Mutating a minibinder against a Nitrosomonas phosphorylase

The target is a Nitrosomonas protein of the purine and other phosphorylases, family 1.

Target sequence: MSRTGIVIAMRSEAACITSQRNLPFDQAVPIDDHLVIRMCGMGPVAARRAAIDLYDQENVAGLISFGIAGALDDALQPGDLVSPESVQTKQSYSTDSAWRTRIERSLPAHLNIIRRPVAASDELVSTADEKYALAARSGACAVDMESGAIAAVASEKGVPFVVIRVISDPVQFSPPAALMDVLHPDGRVKPIALLAYLLNGSLKLGELLRFGSDAQIAFKTLKQVVQATRHELGRQVSGTCQGISD

Starting binder: RSREEFIEMLEVLIEMLHESIAIYIEIAEDEDDDDDDEEELEEILEEIEGYLFAIDILIDKLEEIEKKDN

Predicted starting complex, target first:
Amino acid sequence: MSRTGIVIAMRSEAACITSQRNLPFDQAVPIDDHLVIRMCGMGPVAARRAAIDLYDQENVAGLISFGIAGALDDALQPGDLVSPESVQTKQSYSTDSAWRTRIERSLPAHLNIIRRPVAASDELVSTADEKYALAARSGACAVDMESGAIAAVASEKGVPFVVIRVISDPVQFSPPAALMDVLHPDGRVKPIALLAYLLNGSLKLGELLRFGSDAQIAFKTLKQVVQATRHELGRQVSGTCQGISD
Amino acid sequence: RSREEFIEMLEVLIEMLHESIAIYIEIAEDEDDDDDDEEELEEILEEIEGYLFAIDILIDKLEEIEKKDN
Repeated sequence: MSRTGIVIAMRSEAACITSQRNLPFDQAVPIDDHLVIRMCGMGPVAARRAAIDLYDQENVAGLISFGIAGALDDALQPGDLVSPESVQTKQSYSTDSAWRTRIERSLPAHLNIIRRPVAASDELVSTADEKYALAARSGACAVDMESGAIAAVASEKGVPFVVIRVISDPVQFSPPAALMDVLHPDGRVKPIALLAYLLNGSLKLGELLRFGSDAQIAFKTLKQVVQATRHELGRQVSGTCQGISD
Repeated sequence: RSREEFIEMLEVLIEMLHESIAIYIEIAEDEDDDDDDEEELEEILEEIEGYLFAIDILIDKLEEIEKKDN
């Protein structure tokens, strides 16, 4: 059993790692001999269930949290890669350093790699003030809604864990909370709800377009990361080879 | 709401519709013959229908503005 399980929230994130456009929701999909993905929808409850099912049903030997994240530090910009040393919840969960280091060595030299912690949030962090408060209490540089739950499952099951996240929203332009009301859990748009929110002013068209543009920059980096590191994603427990290299 | 605001919303919805149609065509033309695609194609068709309905609403509002100008 040397397959790696990858938990993914949204279809747009899954499109960065597989060309399969009809990926079934909340089902395990092998994408090669070493990688199994599960697209589960946004949020910690779905992410926890997906991680458990990958371990129980697919016998994965390691877990990856894969997707985009919000910046908690003004220095971070859309497209910045976060390969964190830890995920911050009520407690700190370490990532597997040997695995993370192997992945990082395969990356193109032009990618700036940020190794500072990622914070977990149960909800979308939608204002700069909330982001600064979270940074102050957690020490994290970025936030997402899935990594905390996945990290907890990896700890409970005793498997290695890494996070691959790319910044989508900078601190000063956080997605509005109302955005969650116009998306299905997998990130597909609800067009009638979107129109209603645009017409009643709950969403501003300019904010929607800015978030979409920032997300596209992040997806471009995610695709570059997968192209460079694909073969290392499935090697979670080969630390013996890593320990021999300088 | 001004005419310009409705036109901008319409342009965005049409672009989203165009992307959904492109995805539908890509899945429907997949030569791997995935009969299992039928449920996913239905979901994308429902999304496309939602965009068309929203676009119709915006067109009706633009026509209302033009009638007031008469």

All structures and outcomes here are computed predictions, and none has been confirmed by experiment.

1. Binder E8, in the first helix, rests against target L205, and L58, in the second, against target L195. Does predicted binding rise with E8Q/L58A? No, it falls sharply, and the mutant has no reliable pose. Trimming leucine to alanine may leave a hydrophobic gap beside L195, but the lost charge at position 8 could also matter. The starting design remains the template, the best design so far.

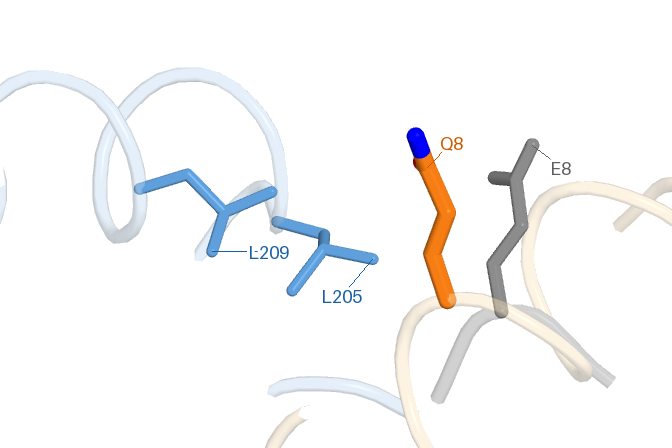
E8Q near target L205 and L209, with the old side chain gray, the new one orange and target residues blue. These views use one predicted model apiece and draw its polar contacts as dashes; the text goes by what most predictions agree on, which may be fewer bonds.

2. Binder G50, in the second helix, only grazes target P191 and I192. Is predicted binding impaired by G50E? Not at all; it is enhanced. Glutamate lies against both residues, probably filling space that glycine leaves empty, and it also suits a helix better than glycine does. This mutant becomes the template.

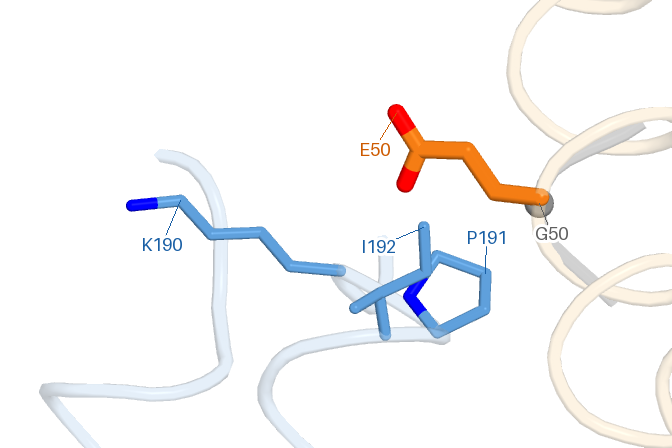
G50E beside target K190, P191 and I192.

3. In the binder's second helix, E40 touches target N22 and F53 touches target I192. Relative to the template, is E40Q/F53L predicted to bind more tightly or more loosely? Neither; the two are about level. Q40 keeps N22 and adds a hydrogen bond to the backbone of target R21, while L53 still covers I192. Both sites seem to tolerate conservative swaps, unless opposite effects cancel. The template stands.

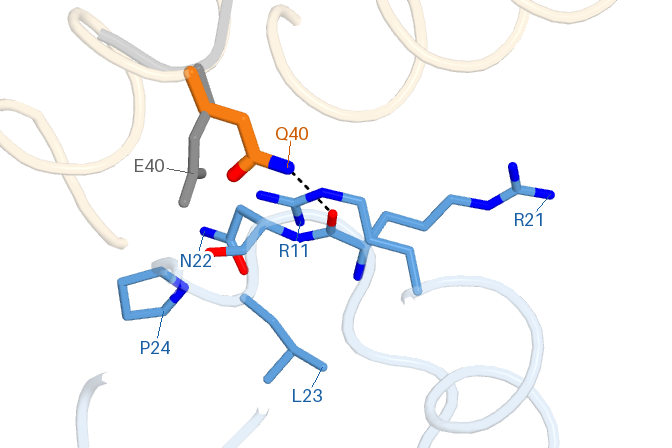
E40Q with target R11, R21, N22, L23 and P24.

4. Binder R1, in the N-terminal loop, leans on target L199 and hydrogen-bonds to the backbone of L198 and L199. Does R1P raise predicted binding? No, it lowers it. Proline makes no lasting contact with the target, probably because its compact ring cannot reach as far as arginine. R1 stays.

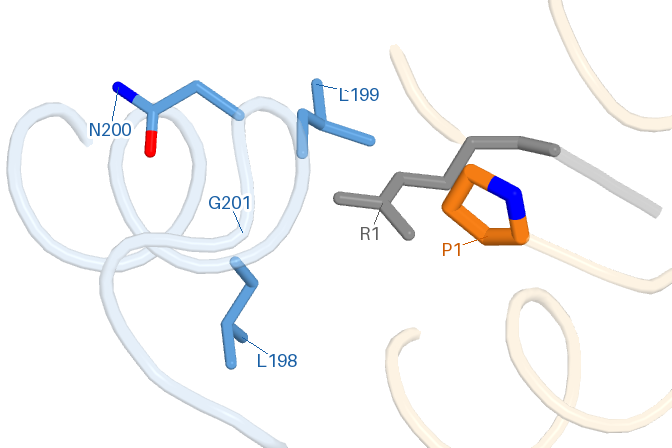
R1P near target L198, L199, N200 and G201.

5. R1L/F53L changes the binder arginine that engages target L198 and L199, along with the phenylalanine against target I192. Does it impair modelled binding? Yes, it does. L1 still touches L199 but makes no hydrogen bonds, and L53 still touches I192. Since F53L appears in a neutral pair in mutant 3, R1L is the likelier cause, although it is not tested alone. Neither mutation is kept.

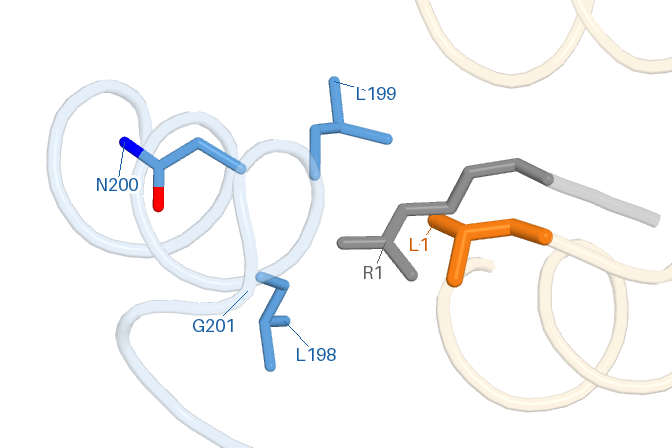
R1L near target L198, L199, N200 and G201.

6. Binder Y51, in the second helix, sits against target P191. Is Y51W expected to be a tighter or a looser binder than the template? Neither; it roughly matches. The larger ring reaches target V189 and L194 as well as P191, while binder M16 shifts from L194 to V189. Tryptophan may therefore be redistributing hydrophobic contact more than adding to it. Y51 is retained.

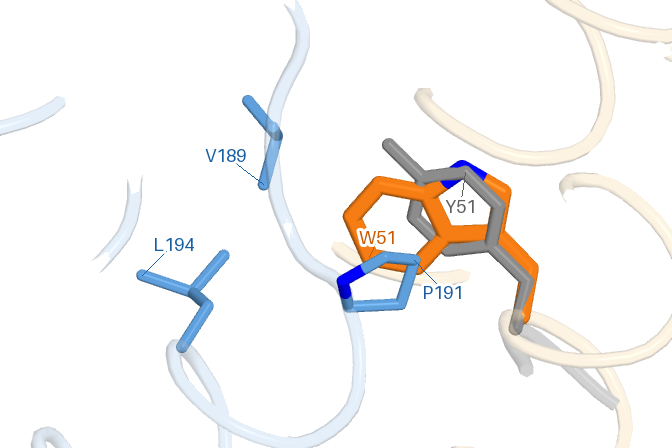
Y51W with target V189, P191 and L194.

7. Binder L13, in the first helix, lightly brushes target L194 and L195. Does predicted binding rise after L13Y? No, it drops steeply, and the complex cannot be modelled with confidence. Light contact need not mean spare room: a bulky ring with a polar hydroxyl may crowd the target's leucines or disturb the binder's own core. The template keeps L13.

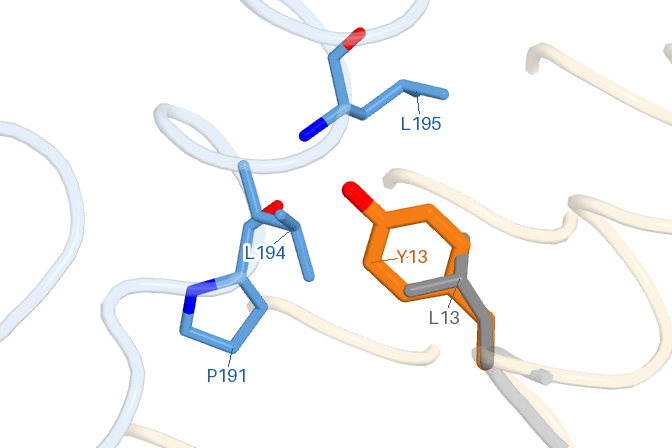
L13Y, laid onto the template's pose, with target P191, L194 and L195.

8. Binder I27, in the first helix, contacts target R21 and N22, and E47, in the second, forms a salt bridge with target R188. Is predicted binding impaired by I27V/E47D? No, it is preserved. Valine only skims R21 and N22, while the shorter aspartate still pairs with R188. Keeping the charge may matter more here than side-chain length. The template is unchanged.

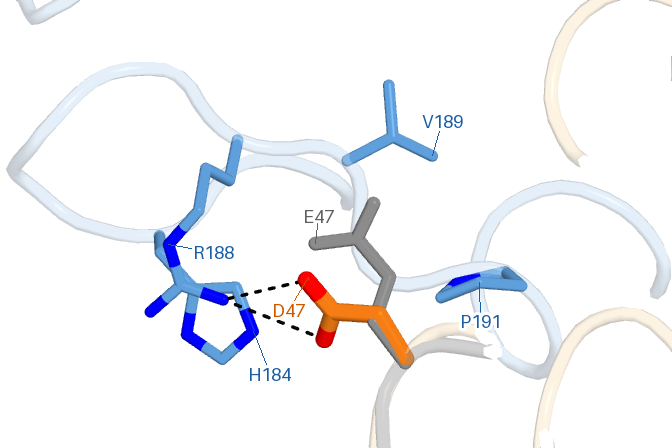
E47D with target H184, R188, V189 and P191.

9. Binder M9, in the first helix, lies against target L198, and E43, in the second, forms a salt bridge with target R188. Does M9G/E43K make a tighter or a looser binder in the prediction? Much looser, with no dependable pose. Glycine removes a hydrophobic side chain and can weaken a helix, while lysine puts a positive charge opposite an arginine. Either could explain the loss, and both are discarded.

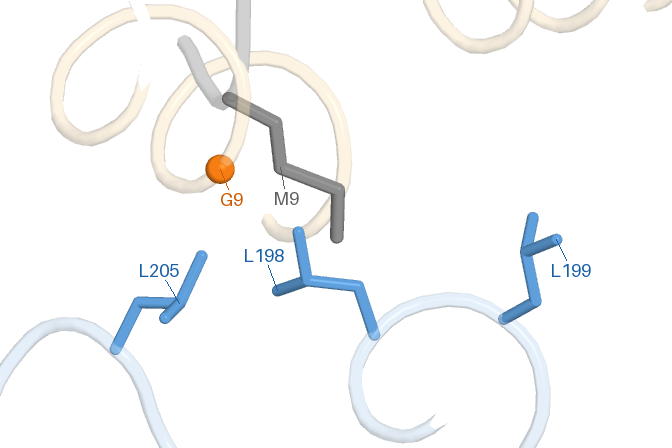
M9G near target L198, L199 and L205.

10. Binder E50 meets target P191 and I192, and its neighbor Y51 also meets P191. Does computed binding rise with E50H/Y51R? No, it falls a long way, leaving the binder's placement uncertain. The pair trades an acid for a ring and an aromatic residue for a positive charge, which may suit this nonpolar patch near target R188 and K190 poorly. The two effects cannot be separated, and the template stands.

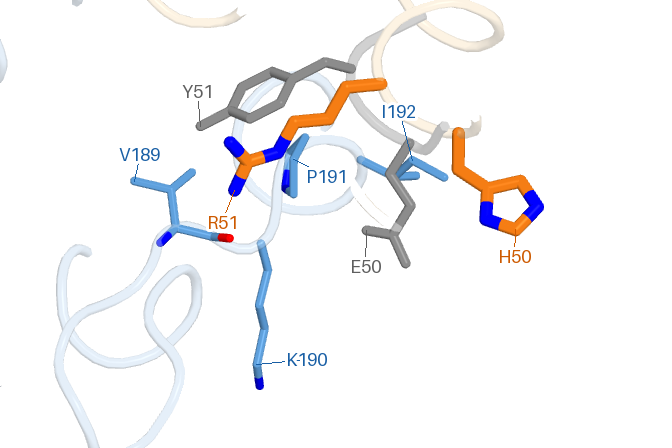
E50H/Y51R, laid onto the template's pose, with target V189, K190, P191 and I192.

11. Binder R1 provides hydrogen bonds to the backbone of target L198 and L199, plus contact with L199. Is predicted binding impaired by R1F? No, it holds about steady. Phenylalanine lies against L199 without the hydrogen bonds, and the salt bridge from binder E43 to target R188 also disappears. Those bonds thus seem dispensable; perhaps a broad ring compensates in a way that proline and leucine cannot. With no gain, R1 stays.

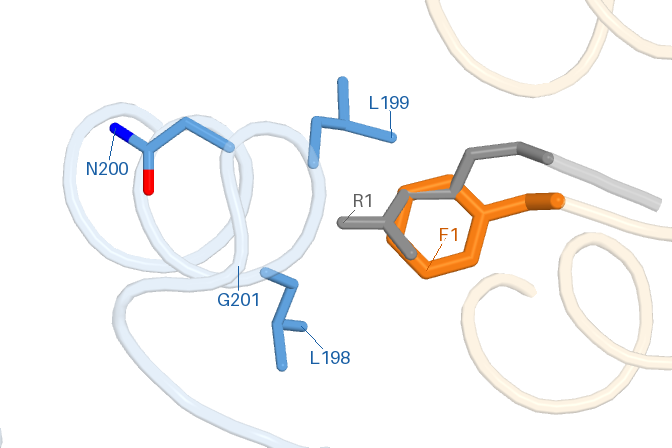
R1F near target L198, L199, N200 and G201.

12. Binder L13 grazes target L194 and L195, while Y51 touches target P191. Is L13V/Y51F predicted to be tighter or looser than the template? Looser. F51 keeps P191, but V13 has no persistent target contact. Elsewhere, binder I27, E43 and K61 lose their contacts with target R21, R188 and L199, respectively. Such scattered losses suggest a shift in how the binder sits, whether from the smaller valine or the missing hydroxyl. Neither mutation is carried forward.

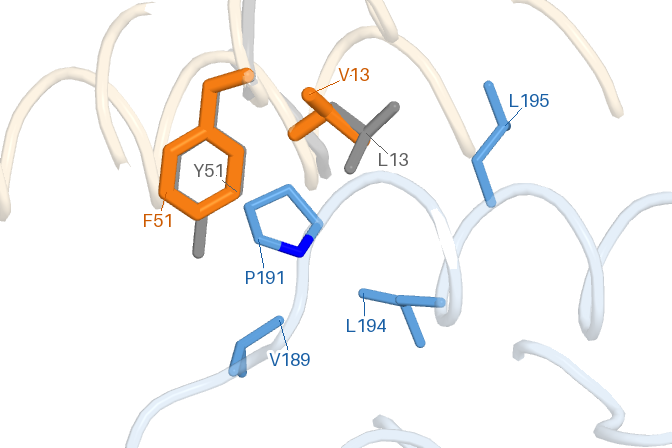
L13V/Y51F with target V189, P191, L194 and L195.

13. Binder E26, in the first helix, lies along target R21 and forms a salt bridge with it. Does E26W increase predicted binding? No, it stays about flat. W26 rests against R21 and hydrogen-bonds to it through the backbone. Binder D30 gains contact with R21, while I23 loses R21 and I27 loses target N22. The new interactions may simply offset the old ones, and E26 remains.

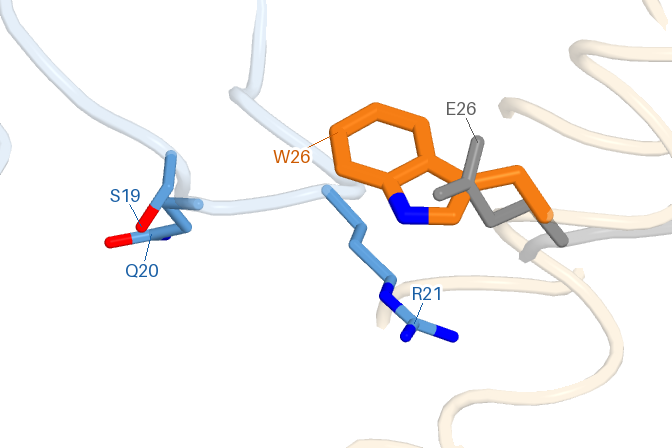
E26W with target S19, Q20 and R21.

14. Binder E50 sits against target P191 and I192, both nonpolar. Does E50L impair predicted binding? Yes, severely, and no trustworthy pose emerges. Even glycine supports a pose here, so losing glutamate is unlikely to be the whole explanation. Branched leucine may fit badly where a slender side chain with a polar tip fits well, as might the histidine of mutant 10. E50 stays.

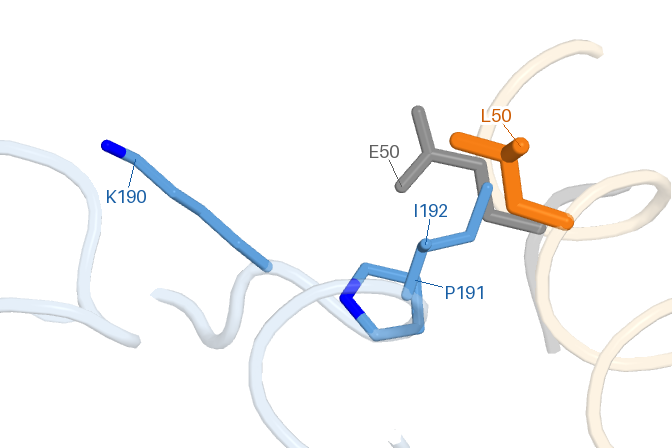
E50L beside target K190, P191 and I192.

15. Binder E40 touches target N22, and E47 pairs with target R188. Relative to the template, is E40L/E47D a tighter or a looser binder in the model? Tighter. L40 contacts target R11 as well as N22, and D47 keeps the salt bridge. Binder D36 now reaches target P24, and E50 gains a hydrogen bond to the backbone of target I192. Leucine may settle against the nonpolar stem of R11. E47D appears in a neutral pair in mutant 8, which points toward E40L, but neither is tested alone. Both enter the template.

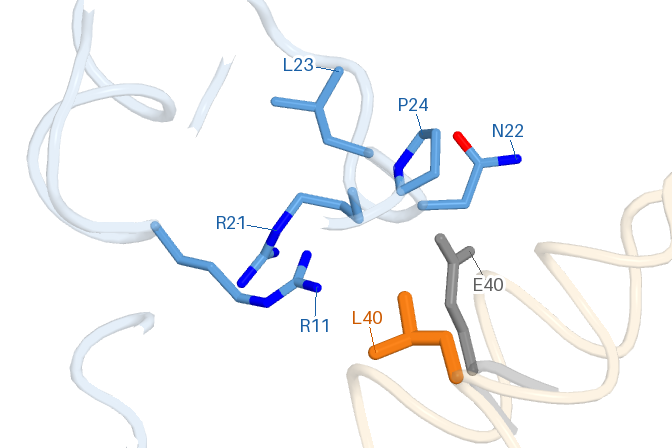
E40L with target R11, R21, N22, L23 and P24.

The best design overall is mutant 15, which carries E40L/E47D/G50E. It is predicted to bind far better than the starting design, with a confidently modelled interface.

Final binder: RSREEFIEMLEVLIEMLHESIAIYIEIAEDEDDDDDDEELLEEILEDIEEYLFAIDILIDKLEEIEKKDN

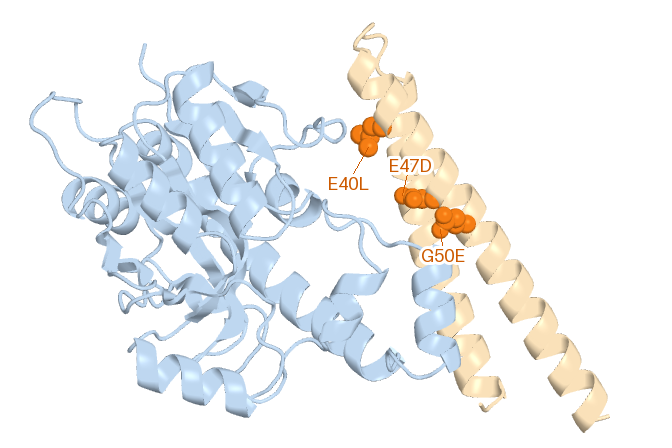
The final complex, with the target pale blue, the binder pale orange and side chains that differ from the start shown as orange spheres.

The predictions favor broad hydrophobic coverage of the target's helical surface from P191 to L209. Binder F6 meets L199, M9 meets L198, V12 meets L205 and L209, and M16 meets L194. From the second helix, F53 covers I192, while A54, I57 and L58 cover L195 and K61 adds contact with L199. Several of these positions are never mutated, so their support comes from the modelled structure alone.

Against target P191 and I192, the predictions prefer glutamate at binder position 50 and an aromatic residue at 51, where tyrosine and tryptophan do about equally well. Leucine is the best residue tried at 13, and arginine or phenylalanine serves at 1. Acidic side chains at 43 and 47 complement target R188. Leucine at 40, together with aspartate at 47, is favored beside target R11 and N22, while binder positions 26 and 27, by target R21, appear more forgiving.

The predictions argue against leucine at binder position 50, tyrosine at 13, and proline or probably leucine at 1. On the less direct evidence of paired mutations, they also discourage shrinking L13, M9 or L58 and placing positive charge at 43 or 51.